The target is the LPS export ABC transporter periplasmic protein LptC from Chlorobiaceae.

Target sequence: MARVDLTTSGIRHGVVQAAHEAEYRTKNGSEYHLDGGVKLTLFDDNGRATTTITAESAVIHDNQDIEATGSVVVTSTEGTILSTEYVRRSAKDTMIRSDRAVTITMPEEIIRGKGFESDQALKRYRIFRGSGEALIQQ

Starting minibinder: MEKRRFFIEDLEEKYGPVEFFPLEVEEDGRLFLELEFRGEIIDVESDDFNELFQKAVEEVKKRAN

Folding the sequences together gives this model.
Amino acid sequence: MARVDLTTSGIRHGVVQAAHEAEYRTKNGSEYHLDGGVKLTLFDDNGRATTTITAESAVIHDNQDIEATGSVVVTSTEGTILSTEYVRRSAKDTMIRSDRAVTITMPEEIIRGKGFESDQALKRYRIFRGSGEALIQQ
Amino acid sequence: MEKRRFFIEDLEEKYGPVEFFPLEVEEDGRLFLELEFRGEIIDVESDDFNELFQKAVEEVKKRAN
């Protein structure tokens, strides 16, 4: 099992774990290609885990952006589950984004859309071209 | 209690093209939905997803007549 720590000035912001890892040199450092099942854990500024992302594969770019592909599931500690085929997490703003179909599942609601952006903890998000299924009490 | 599903796509089948802009969820639970129907921007908000979508349907119905 391979592990890549994402740190800035000694502070860990994320951990990526996968069955297989390949490192490729780039102009500005290294790019890591991960497969065989990938788990990304993201941390807040206090070192607490806020979000787990699972996928079939991922790429960690030399700017620390992360692309996760294949059966992507994002789970917040508050119970929101986001399912899609692709997500990109930007290191600059810590936002997660996709232009793909997305399903957000909560205990009483299912929201679908094409495209989204969110903070990494799924506390605030926008769903583009959205639709909703909700349980309506008559 | 009887539960029913509501799909915004059904608006398009019934009333014609609807362009959906973002559905926004704020940290405090406030919900915002923006859509465009027949050139007009419709904004609705609520603390409840069912109410939000029902408001969107009502605004489209008003303009479809």

All structures and binding changes described here are computed predictions, not laboratory measurements.

## Variant 1: F7K and N50A

Relative to the starting design, F7K and N50A together make a better predicted binder. Position 7, on the binder's first strand, lies against target E133 with either side chain, and lysine plausibly suits that acidic neighbour better, although no salt bridge appears. On the second helix, A50 gives up the asparagine's hydrogen bond to the target L135 backbone but still rests on I136. Binder I8 also gains a backbone hydrogen bond with target G132, and binder F53 reaches target I111. Neither substitution can be credited alone, and both enter the working design.

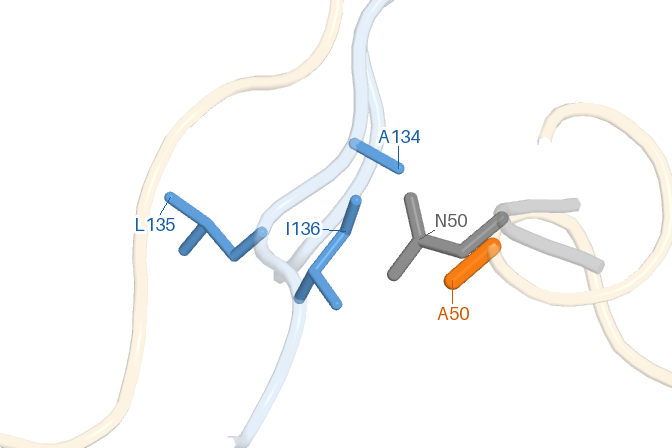
N50A beside target A134, L135 and I136, with the old side chain in gray, the new one in orange and target residues in blue. Dashes in these pictures mark polar contacts in a single prediction; the text goes by what most predictions agree on, which may be fewer bonds.

## Variant 2: K7Q and E24W

With K7Q and E24W in place, predicted binding falls. Q7 only grazes target G132 and E133. On the binder's second strand, W24 still lies against target R126 but cannot make the glutamate's salt bridge, and binder E9 loses its hydrogen bond to target S131. Removing two charges that complement the target is a likely cause, and the pair is dropped.

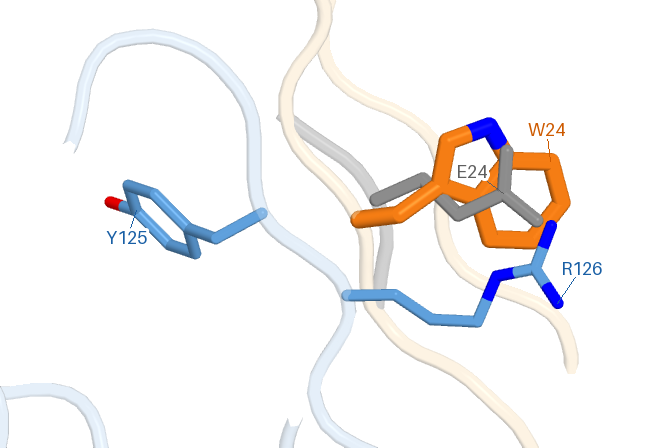
E24W near target Y125 and R126.

## Variant 3: F20M

Judged against the working design, F20M confers essentially no change in predicted binding. F20, on the second strand, merely brushes target F128 and R129, whereas methionine settles against G130. Elsewhere, binder R5 loses contact with target L135, and binder F53 with target I111. The ring at position 20 seems replaceable, but F20 stays.

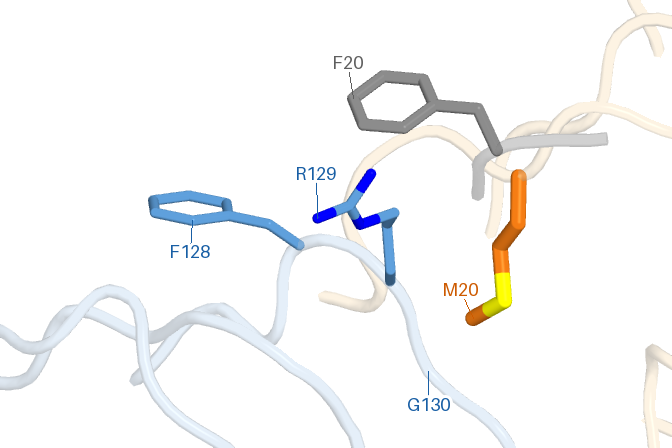
F20M alongside target F128, R129 and G130.

## Variant 4: F20N and F53Y

Here the model carries F20N and F53Y, which appear to impair binding. Neither new side chain holds a steady target contact. F53, on the second helix, had covered target I111, G132, E133 and A134, a patch that may have little room for an added hydroxyl.

The binder also shifts. Its F6 gains a backbone hydrogen bond with target G132 and its K7 meets S131, but the backbone bonds from binder E2 and R4 to target Q138 and I136 break, and binder R5 approaches the like charge of target R112. F53Y is the more suspect change, though it is not isolated, and neither is kept.

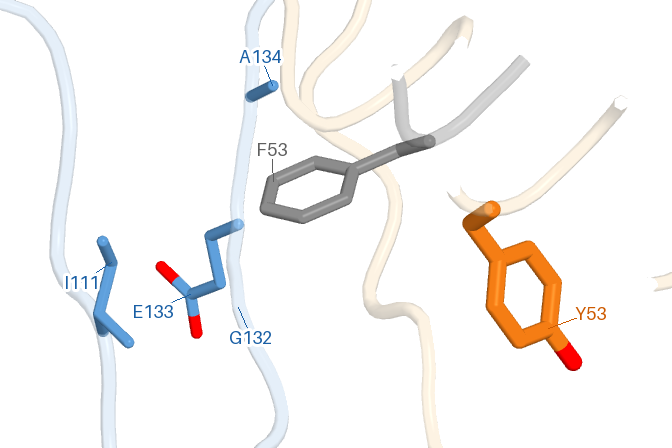
F53Y with target I111, G132, E133 and A134.

## Variant 5: R4A and E24R

After R4A and E24R, the binder is expected to show a large loss in affinity. The model no longer places it reliably, so only the old contacts can guide us. R4, on the first strand, lay against target Q138 and bonded to I136 through its backbone, which alanine could in principle still do. E24R, however, replaces the salt-bridge partner of target R126 with another positive charge, making repulsion a reasonable guess. Both are discarded.

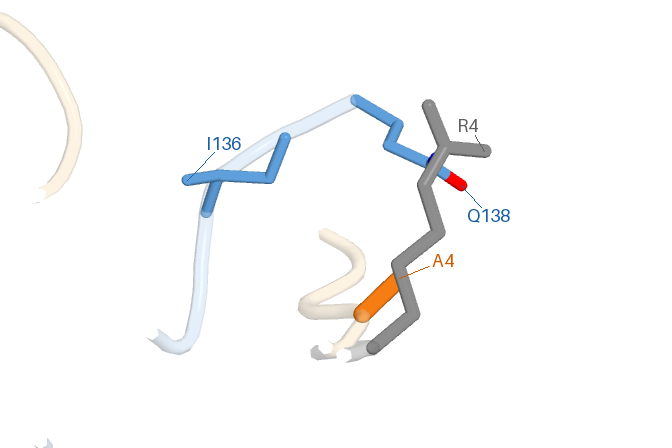
R4A near target I136 and Q138.

## Variant 6: R5M

Relative to the working design, R5M makes a roughly equivalent binder in the prediction. R5, on the first strand, forms a salt bridge with target E133 and touches L135; methionine keeps only a packing contact with E133. Hydrogen bonds from binder E2, I8 and E9 to target Q138, G132 and S131 also disappear. The contacts do not explain why these losses cost so little. R5 is retained.

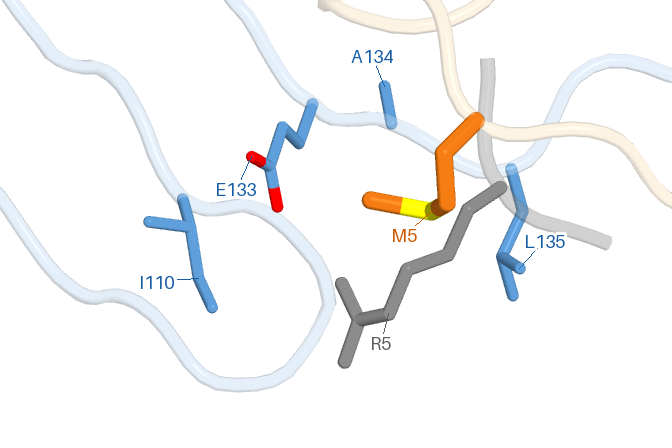
R5M among target I110, E133, A134 and L135.

## Variant 7: E27Y and F49K

With E27Y and F49K in place, predicted binding falls sharply, and no reliable binding mode emerges. E27 sits in a binder loop against target K123, so tyrosine removes a complementary charge. F49, on the second helix, covers target M106, E109 and I111. Despite the nearby glutamate, lysine is probably a poor replacement for a ring on that largely nonpolar surface. The two effects cannot be separated, and the working design stands.

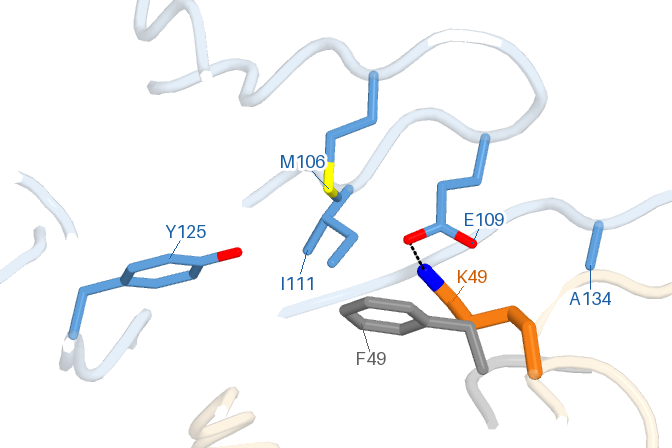
F49K with target M106, E109, I111, Y125 and A134.

## Variant 8: R5K and P22G

Judged against the working design, R5K and P22G confer no appreciable change in modelled binding. K5 preserves the salt bridge with target E133. On the second strand, G22 gives up the proline's contact with target R126 and only skims I127 and F128. Binder R4 and E24 lose packing against target Q138 and R126, and the bond from binder E9 to target S131 goes too. The pair is tolerated but not adopted.

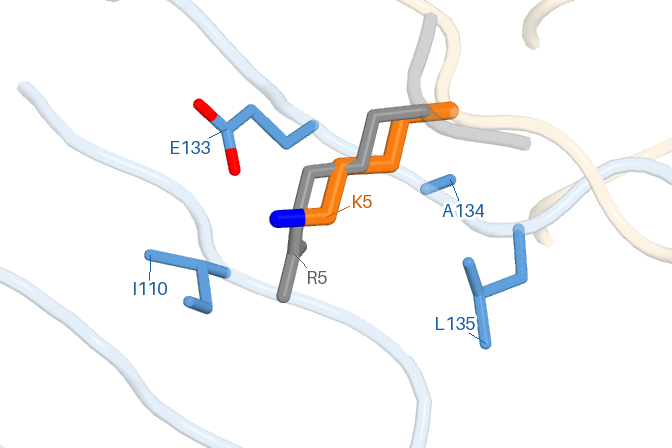
R5K beside target I110, E133, A134 and L135.

## Variant 9: R5S and E24K

This model contains R5S and E24K, and they appear to impair binding severely, leaving the binder's placement uncertain. Serine cannot reproduce the salt bridge with target E133, and lysine reverses the charge that faced target R126. All three variants that replace E24 fare worse, and the two charge reversals fare far worse. That suggests an acid belongs here, although each carries a second substitution. Neither change is carried forward.

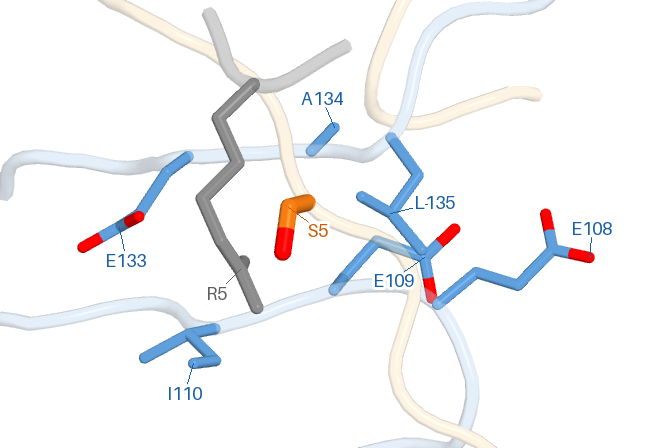
R5S, with the variant laid onto the earlier design's pose, near target E133, A134 and L135.

## Variant 10: K3Q and V25T

After K3Q and V25T, the binder is predicted to lose much of its affinity, and the model finds no dependable arrangement. K3, on the first strand, had formed a salt bridge with target E108 while lying along L135, I136 and Q137. V25, on the second, had both a backbone hydrogen bond and a packing contact with target Y125. Glutamine removes a charge and threonine makes a nonpolar contact more polar, so either could be responsible. Both are set aside.

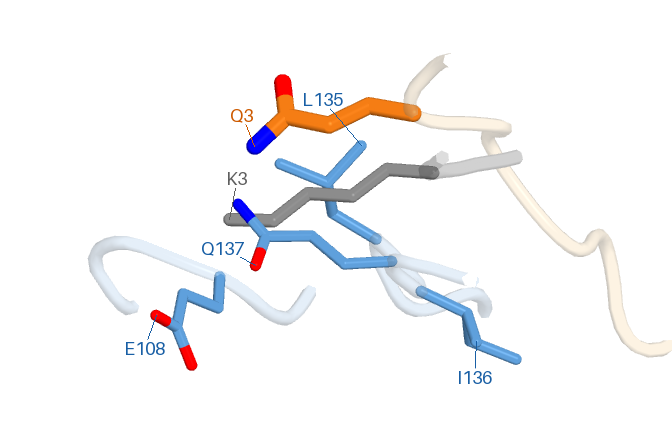
K3Q with target E108, L135, I136 and Q137.

## Variant 11: K3R and F53N

Relative to the working design, K3R and F53N make a far poorer predicted binder, again without a trustworthy pose. Arginine keeps the charge that pairs with target E108, though its bulkier tip may fit differently. Asparagine removes the ring spanning target I111 and G132 to A134. Together with variant 4, this hints that position 53 needs a nonpolar ring, but K3R may share the blame. K3 and F53 remain.

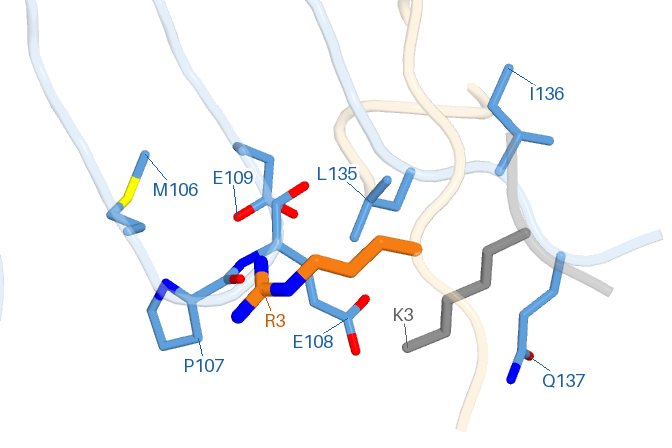
K3R, with the variant superposed on the earlier design's pose, near target E108, L135, I136 and Q137.

## Variant 12: E2K

With E2K in place, predicted binding stays about level. E2, in the binder's N-terminal loop, makes a backbone hydrogen bond with target Q138, while K2 only brushes I136 to Q138. The bond between binder I8 and target G132 is lost as well. Tolerance of a charge reversal suggests that this end of the chain contributes little, and E2 stays.

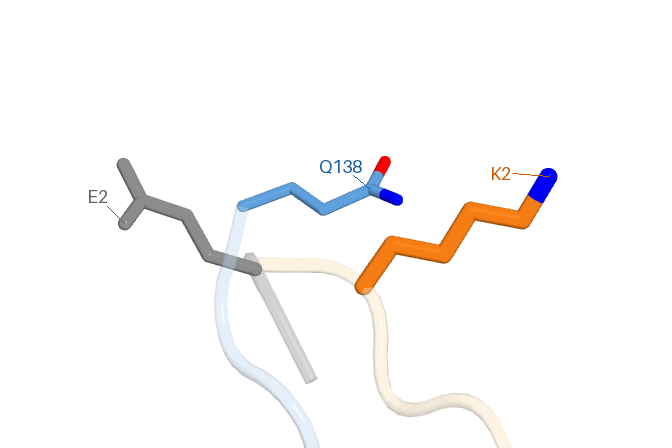
E2K next to target Q138.

## Variant 13: R4Q

Judged against the working design, R4Q confers no real change in predicted binding. Glutamine keeps both the backbone hydrogen bond with target I136 and the contact with Q138, though binder P22 loses touch with target R126. Position 4 seems not to need its charge, which also points toward E24R in variant 5, without clearing alanine. R4 is kept.

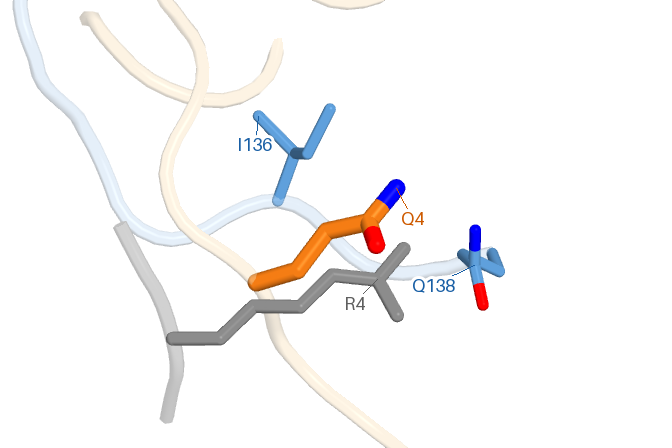
R4Q beside target I136 and Q138.

## Variant 14: L31K

The substitution modelled here is L31K, and it appears to enhance binding. Position 31 is on the binder's third strand, and neither leucine nor lysine has a steady contact with the target. The contacts therefore offer no explanation, though an indirect effect on the binder's fold or surface charge is possible. K31 joins the working design.

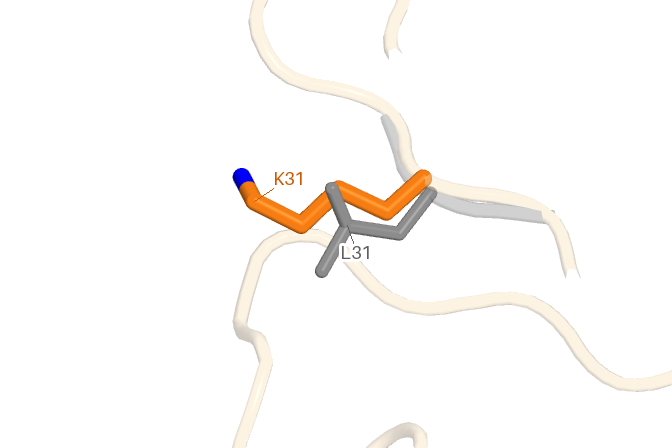
L31K, with no target residue close enough to be drawn.

## Variant 15: E12K and F21H

After E12K and F21H, the binder is expected to show a gain in affinity. Position 12, on the first helix, has no steady target contact before or after. On the second strand, F21 only grazed target I127 and F128, whereas H21 makes a backbone hydrogen bond with G130. Binder F20 and F53 pick up contacts with target S131 and E133 respectively, while binder L23 loses its packing on target I127. Closer strand pairing could explain the gain, but E12K may contribute. Both are carried forward.

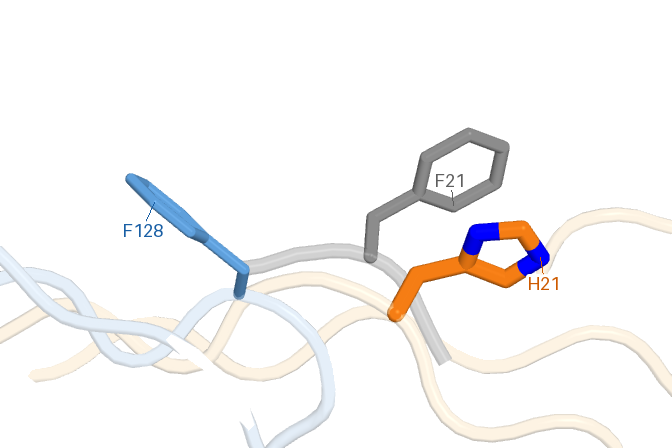
F21H near target F128.

## Variant 16: R5M

Relative to the updated working design, R5M makes a poorer predicted binder. Here R5 lies against target E133 without a salt bridge, and methionine spreads across E133, A134 and L135, so broader contact does not help. Losing a positive charge near E133 may matter, yet the same substitution was neutral in variant 6. Any preference for arginine evidently depends on the rest of the design. R5 stays.

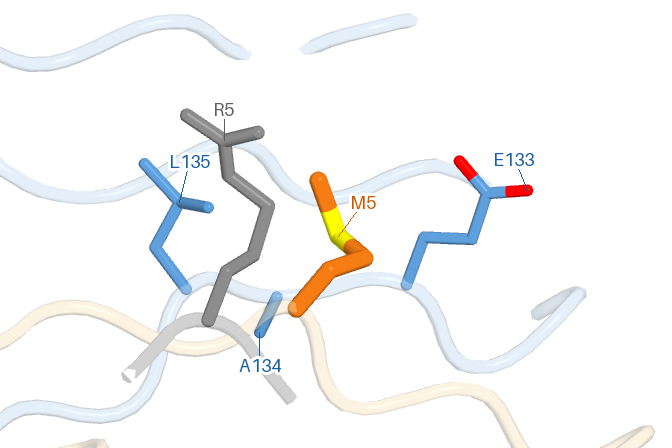
R5M against target E133, A134 and L135.

## Variant 17: H21G

With H21G in place, predicted binding rises. Glycine keeps the backbone hydrogen bond with target G130, so that bond does not require the histidine ring. Binder R4 now packs against target I136, which binder A50 no longer touches, and binder E9 gains packing and a hydrogen bond to the target G132 backbone. Removing the side chain may let the binder settle more closely along the target's strands. G21 is kept.

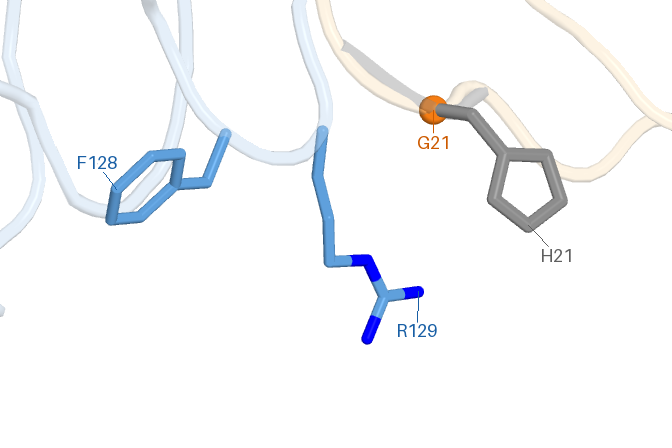
H21G near target F128 and R129.

## What this target wants

The best design overall is variant 17, which carries F7K, E12K, F21G, L31K and N50A. It is predicted to bind far better than the starting design, with a confidently modelled interface.

Final sequence: MEKRRFKIEDLKEKYGPVEFGPLEVEEDGRKFLELEFRGEIIDVESDDFAELFQKAVEEVKKRAN

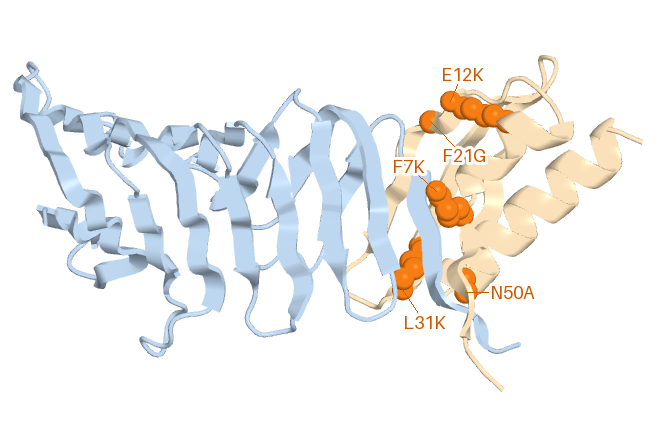
The whole final complex, with the target in pale blue, the binder in pale orange and the side chains that differ from the start as orange spheres.

The predictions favor a binder that pairs its backbone with two stretches of the target. Binder R4, F6 and I8 bond to target I136, A134 and G132, while binder G21, L23 and V25 bond to target G130, I127 and Y125. At position 21, glycine does better than histidine.

Around that framework, the models favor complementary charges: binder K3 with target E108, binder R5 and K7 near target E133, binder E9 with target R112, and binder E24 with target R126. They also favor nonpolar cover, with binder L23, F49 and F53 sharing target I111, and binder V25 resting on target Y125. Lysine at binder position 31 helps for reasons the contacts do not reveal, and positions 2, 4 and 20 each tolerate at least one alternative.

The changes to avoid are a positive charge facing target R126, polar replacements for binder F49, F53 or V25, and loss of binder K3. These warnings all come from paired substitutions, so the predictions support them more firmly as a pattern than at any single position.